# Redesigning a minibinder against a xanthine dehydrogenase subunit

The surface covered by this binder was mostly a patch of beta strands near the N-terminus of the target, the iron-sulfur subunit of a bacterial xanthine dehydrogenase. Hydrophobic side chains sat there among polar and charged ones, with a short helix at one edge. The 88-residue minibinder laid two helices across the patch.

Target sequence: MIKTKTLVNLKVNDQDHSIVVKNKETLLYTLRERLNLTGTKKGCESGDCGACTVLLSGKPVTSCVLLTVDCDGKEITTIEGLSQNGKLHPIQKAFIDNGAVQCGYCTPGMILSAKALLDTNKNPTEEEIREAISGNLCRCTGYEKIVKAIKSLSGNDCNS

Starting binder: GPYYYSKNVRRRVERWMRNFRRRGRQVIKTYYFDDDDDEYEELIDYMREFLRRQQKRFRRLFKNDLSEEIIEEMKEIMKEIAEEVLNQ

Structure prediction before any mutation:
Amino acid sequence: MIKTKTLVNLKVNDQDHSIVVKNKETLLYTLRERLNLTGTKKGCESGDCGACTVLLSGKPVTSCVLLTVDCDGKEITTIEGLSQNGKLHPIQKAFIDNGAVQCGYCTPGMILSAKALLDTNKNPTEEEIREAISGNLCRCTGYEKIVKAIKSLSGNDCNS
Amino acid sequence: GPYYYSKNVRRRVERWMRNFRRRGRQVIKTYYFDDDDDEYEELIDYMREFLRRQQKRFRRLFKNDLSEEIIEEMKEIMKEIAEEVLNQ
Repeated sequence: MIKTKTLVNLKVNDQDHSIVVKNKETLLYTLRERLNLTGTKKGCESGDCGACTVLLSGKPVTSCVLLTVDCDGKEITTIEGLSQNGKLHPIQKAFIDNGAVQCGYCTPGMILSAKALLDTNKNPTEEEIREAISGNLCRCTGYEKIVKAIKSLSGNDCNS
Repeated sequence: GPYYYSKNVRRRVERWMRNFRRRGRQVIKTYYFDDDDDEYEELIDYMREFLRRQQKRFRRLFKNDLSEEIIEEMKEIMKEIAEEVLNQ
């Protein structure tokens, strides 16, 4: 028998999910349409713009070009997973405070790329920041404000 | 068998079983039939696959020392879920 669907187990934003997905289904589709996590944005859907960026096992990936079946057993973080207990994550607050938010399409991906960077490098240089977000295109917000927001979180103890 | 080795283990098993029920319901409630209403047999096959994978995961998490009674209880839970959801 040729199967067109696969049962997958995903841990998304620290919650376990078991769902049947189409074999050709992208992770972006699964997150938005099956799990109703629409904070992950559709952009180019070709891997070029980064609007769909999520964290897969802590690393930024473009969800629009990944098959959900290849993510079976893995952990995924979307923008919804950062705002726990009704409070903004410090990275989200820093983006807002520095005017780094606008069209909305690039922002979730940028924040998650920044989170991945700061999780492994607590004091990144501007060059390291620009490299970390190089896969995220934004035409509405100037990169200078995004870099400034991320730098504002580096340095000493942000026990936030 | 000694289902409850300690209060901490018992609480972990109870929490895991509640989450197992939730995941099982999710499999069935989120399953959609594409272009073919004959897919009930495929849904049943996915429910069996889900059960197998969860029983394997349970054995790994609780070191096979916990009773086969829980493994068999998971089968009855899946039957209950299927009857509740599919016979609405």

All structures and binding effects described here came from computation, not experiment. Each trial was compared with the parent sequence, meaning the best design up to that point.

## Trial 1: Y46N

Tyr46, in the binder's second helix, rested against the target's Lys5, Thr6 and Val20 and hydrogen-bonded to the Lys5 backbone. Replacing it with asparagine was predicted to destabilize the complex severely, and the change was dropped. No reliable binding pose emerged, probably because a small amide could not cover the surface that the ring had.

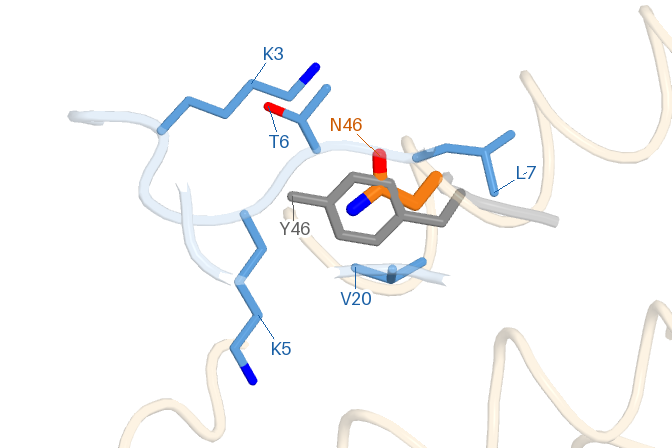
Y46N near target Lys5, Thr6 and Val20, with the old side chain in gray, the new one in orange and target residues in blue. These views use one predicted model apiece and draw its polar contacts as dashes; the discussion ignores those that don't recur across predictions.

## Trial 2: Y46F

Phenylalanine at the same position kept the ring but removed the hydroxyl that bonded to the target's Lys5. This variant was expected to be a much stronger binder and became the parent sequence.

Phe46 touched target Lys3 and Leu7 as well as Lys5, Thr6 and Val20, while binder Thr30 gained a hydrogen bond to the Val20 backbone. The binder's hydrogen bonds to Lys5 also rearranged. Losing the hydroxyl may have let the helices settle more snugly.

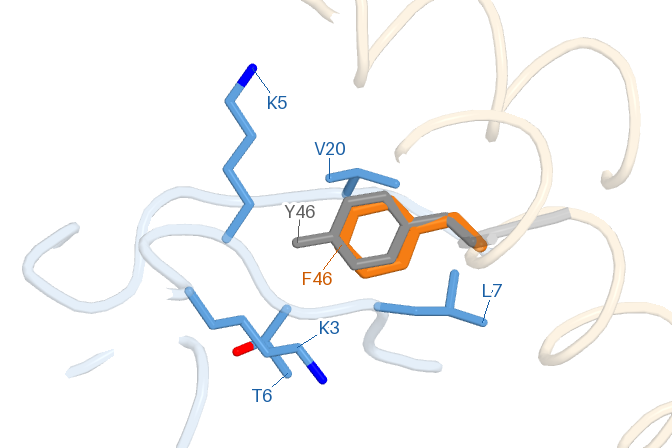
Y46F with target Lys3, Lys5, Thr6, Leu7 and Val20.

## Trial 3: R23M

Arg23, in the binder's first helix, lay against target Asp16 and Ser18. Methionine here was predicted to boost binding and was carried forward. It kept both contacts and added target His17, suggesting that a flexible, uncharged chain suited this strand surface.

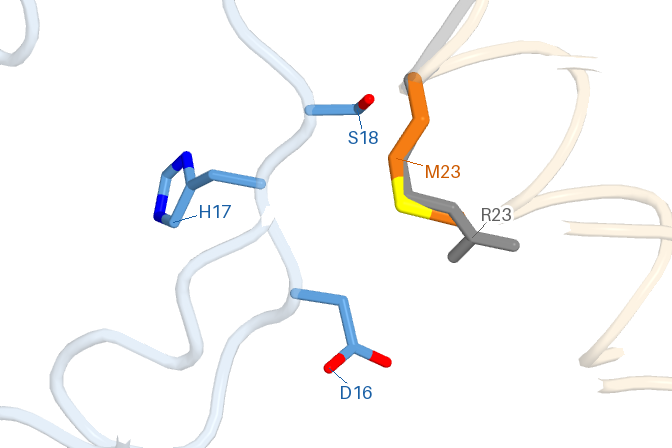
R23M beside target Asp16, His17 and Ser18.

## Trial 4: Y4H, F46Y, R57E and L66S

Of these four binder residues, Phe46 sat on the strand patch, and Arg57, in the second helix, formed a salt bridge with target Asp16 near the like-charged Lys11. Tyr4 and Leu66, both in loops, had no lasting target contact. The combination performed about as well as the parent sequence in silico and was not kept.

Tyr46 regained its bond to the target's Lys5 backbone but lost Leu7, and the other three made no persistent contact. Either tyrosine cost less in this setting or another change offset it.

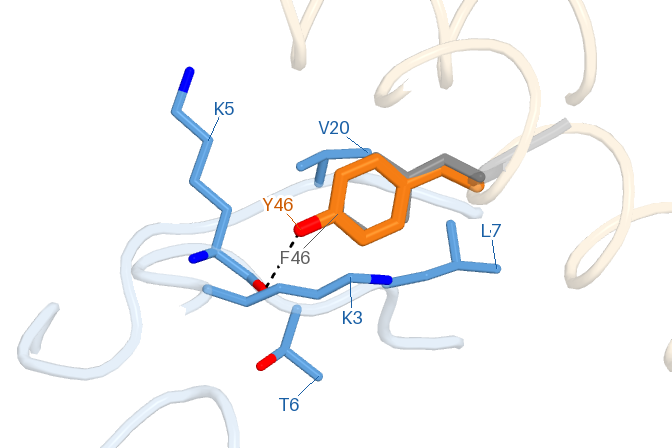
F46Y among target Lys3, Lys5, Thr6, Leu7 and Val20.

## Trial 5: K29R

Lys29, in the binder's first helix, made no consistent contact with the target. With arginine there, predicted binding was essentially unchanged, so lysine stayed. The new side chain preserved the charge and did not engage the target either.

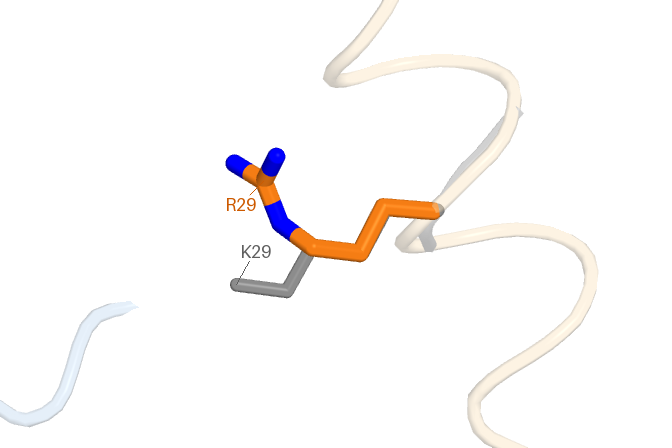
K29R, with no target residue close enough to draw.

## Trial 6: E49Q

Glu49, in the binder's second helix, leaned on target Leu7. Glutamine was expected to bind about equally well and was not adopted. It only grazed Leu7, so neither close contact nor a negative charge seemed essential here.

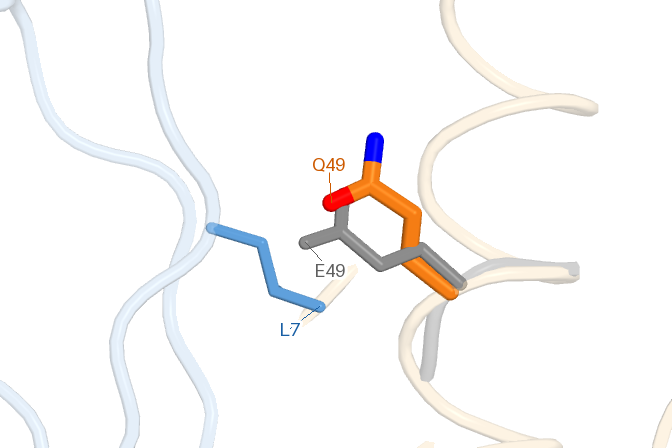
E49Q next to target Leu7.

## Trial 7: Q26N

Gln26, in the binder's first helix, lay along target His17, Ser18 and Ile19, hydrogen-bonding to His17 and the Ser18 backbone. Shortening it to asparagine was predicted to diminish binding, and glutamine remained.

Asn26 merely brushed Ser18, and a salt bridge between binder Asp36 and target Lys5 also disappeared. With one methylene fewer, the amide apparently could not reach its partners.

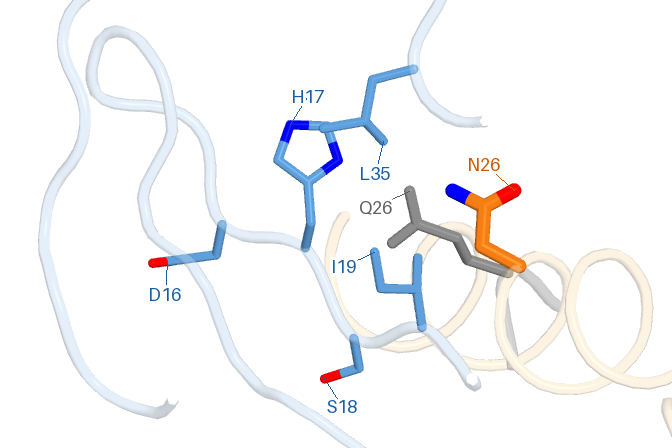
Q26N facing target His17, Ser18 and Ile19.

## Trial 8: F20H

Phe20, in the binder's first helix, had no sustained contact with the target. The histidine variant underperformed badly in silico and was discarded. It yielded no dependable pose, which target contacts could not explain. The hydrophobic ring may have supported the binder's own fold.

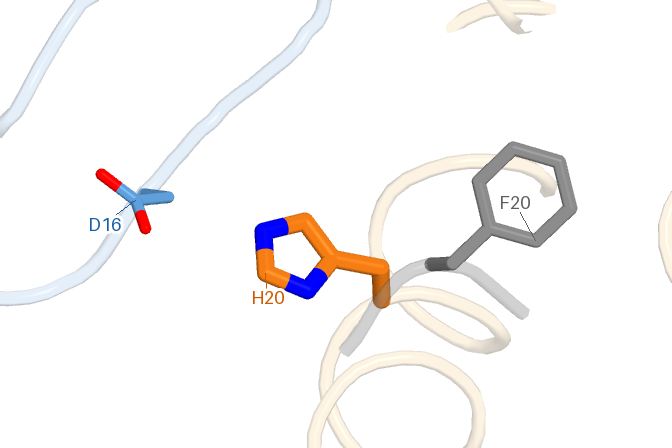
F20H near target Asp16, with the variant laid onto the parent sequence's pose.

## Trial 9: T30L

Thr30, in the binder's first helix, touched target Ile19 and Val20, hydrogen-bonded to the Val20 backbone and used its own backbone to bond with Arg34. Leucine was expected to make a weaker binder and was not retained.

Leu30 only skimmed target Ile19, Arg34 and Leu35. Binder Tyr31 lost its hold on target Lys5, although binder Phe33 gained contact with target Glu33. A bulkier side chain without a hydroxyl probably fitted poorly against the strand.

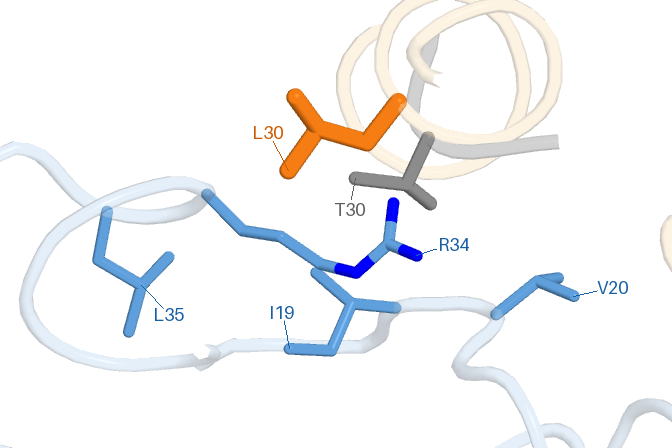
T30L with target Ile19, Val20, Arg34 and Leu35.

## Trial 10: Q26E, F33E, L61R and I70Q

Binder Gln26 held its hydrogen bonds to target His17 and Ser18, while Phe33, at the end of the first helix, lightly touched target Tyr29, Glu33 and Arg34. Leu61 and Ile70, in the second and third helices, had no regular target contact. Together, the four changes were predicted to stabilize the complex, and all entered the parent sequence.

Glu26 preserved glutamine's contacts, and Glu33 formed a salt bridge with target Arg34. Arg61 and Gln70 did not engage the target, and binder Met23 lost contact with Ser18. The new charge pair was a plausible contributor, but no change was tested alone.

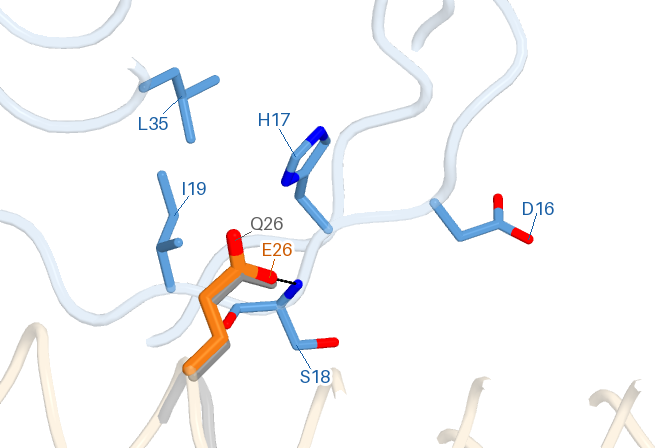
Q26E facing target His17, Ser18 and Ile19.

## Trial 11: Y31F

Tyr31, in the binder's first helix, rested on target Lys5 and Val20 and bonded to Lys5 through its own backbone. Phenylalanine made little predicted difference, so tyrosine stayed. Phe31 lost the packing against Lys5 but kept the backbone bond and Val20 contact, suggesting that the hydroxyl was dispensable.

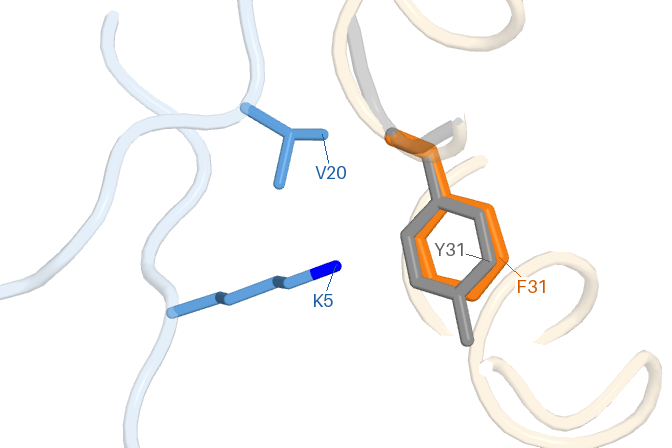
Y31F beside target Lys5 and Val20.

## Trial 12: E49H

Binder Glu49, still against target Leu7, was next replaced with histidine. This variant underperformed in silico and was set aside. His49 also touched Leu7, so the contacts did not explain the loss. Since glutamine was tolerated, the rigid ring was a likelier cause than the missing charge.

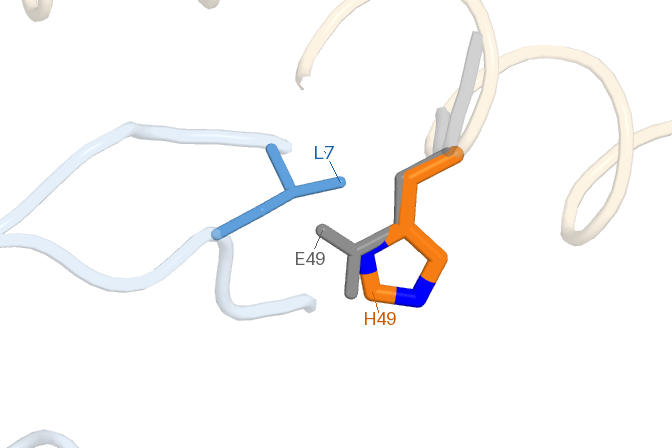
E49H next to target Leu7.

## Trial 13: T30R, D36N, F46D and R53Q

Binder Thr30 and Phe46 both contacted target Val20 and nearby strand residues. Arg53, in the second helix, touched target Asn9, hydrogen-bonded to the Leu7 backbone and paired with Asp72, while the loop residue Asp36 had no stable contact. The set was predicted to diminish binding sharply and was rejected.

No credible pose was found. Placing aspartate on a partly hydrophobic patch and removing two hydrogen-bonding anchors could each have hurt, but their effects could not be separated.

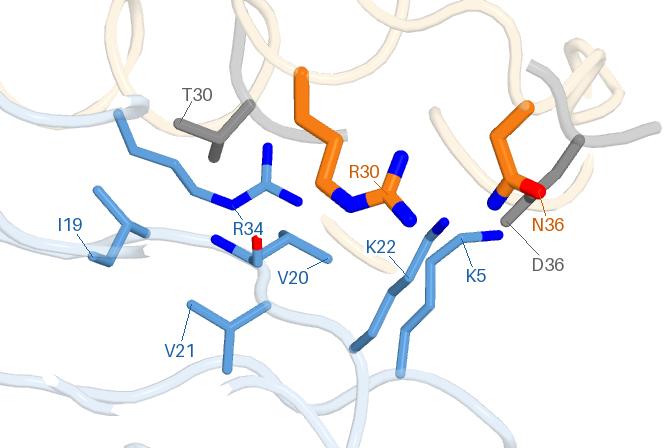
T30R and D36N with target Lys5, Ile19, Val20, Lys22 and Arg34.

## Trial 14: R57I

Binder Arg57 still formed its salt bridge with target Asp16. Isoleucine was predicted to leave the complex about as stable as before and was not taken up. Ile57 made only glancing contact with target Asn9. As in trial 4, losing the bridge carried no evident cost, perhaps because it was exposed to water.

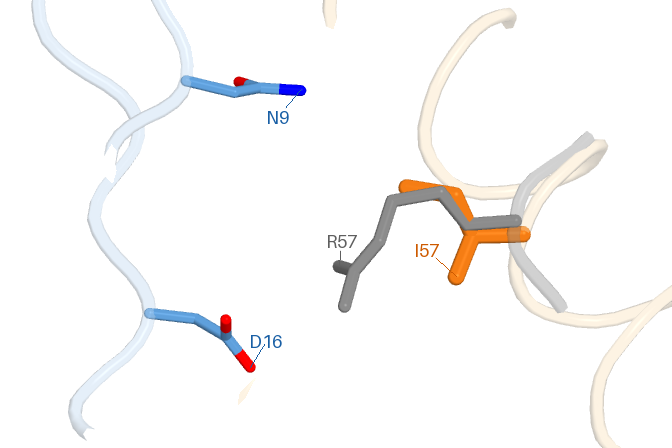
R57I near target Asn9 and Asp16.

## Trial 15: E14R, K29R, F46Y and K63S

Binder Phe46 covered target Lys5, Thr6, Leu7 and Val20, and Lys29 now just reached target Arg34. Glu14 in the first helix and Lys63 in a loop had no lasting target contact. In silico the variant roughly matched the parent sequence, which stayed in place.

Tyr46 kept all four contacts and bonded to the Lys5 backbone, Arg29 bonded to the Arg34 backbone, and the other two remained unengaged. Tyrosine again appeared workable alongside other changes, so phenylalanine's advantage may have depended on context.

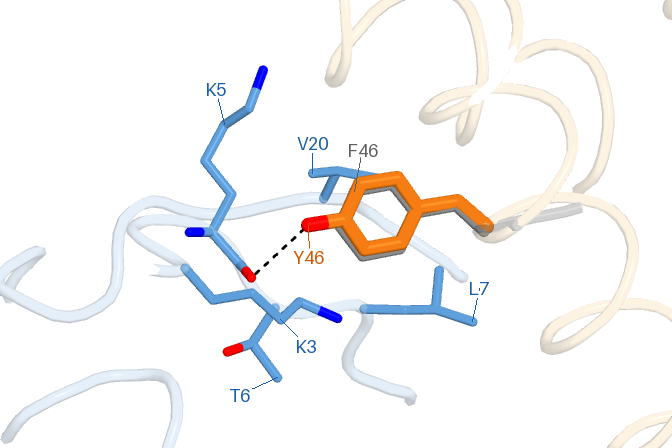
F46Y with target Lys3, Lys5, Thr6, Leu7 and Val20.

## What this target wants from a binder

The best design came from trial 10 and carried R23M, Q26E, F33E, Y46F, L61R and I70Q. It was expected to be a much stronger binder than the starting sequence.

Final binder: GPYYYSKNVRRRVERWMRNFRRMGREVIKTYYEDDDDDEYEELIDFMREFLRRQQKRFRRRFKNDLSEEQIEEMKEIMKEIAEEVLNQ

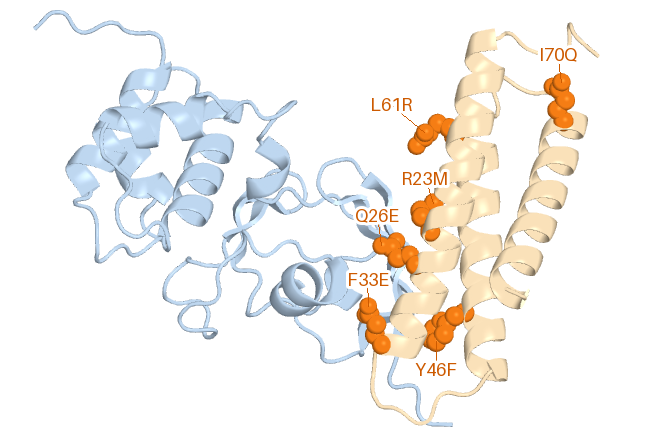
The final complex, with the target in pale blue, the binder in pale orange and side chains that differ from the start as orange spheres.

The predictions favored an aromatic ring at binder position 46 over target Lys5, Thr6, Leu7 and Val20, with phenylalanine ahead in the only direct comparison with tyrosine. Along the first helix, they favored methionine at 23, glutamine or glutamate at 26 to reach target His17 and Ser18, and threonine at 30 to bond with the Val20 backbone. Either tyrosine or phenylalanine served at 31.

Binder Glu33 and Arg53 paired with target Arg34 and Asp72, though neither was tested alone, while the charges at 49 and 57 appeared optional. The choices to avoid, according to the predictions, were a small polar residue at 46, a shortened side chain at 26, leucine at 30, and histidine at 49 or in place of Phe20, which mattered despite having no steady contact with the target.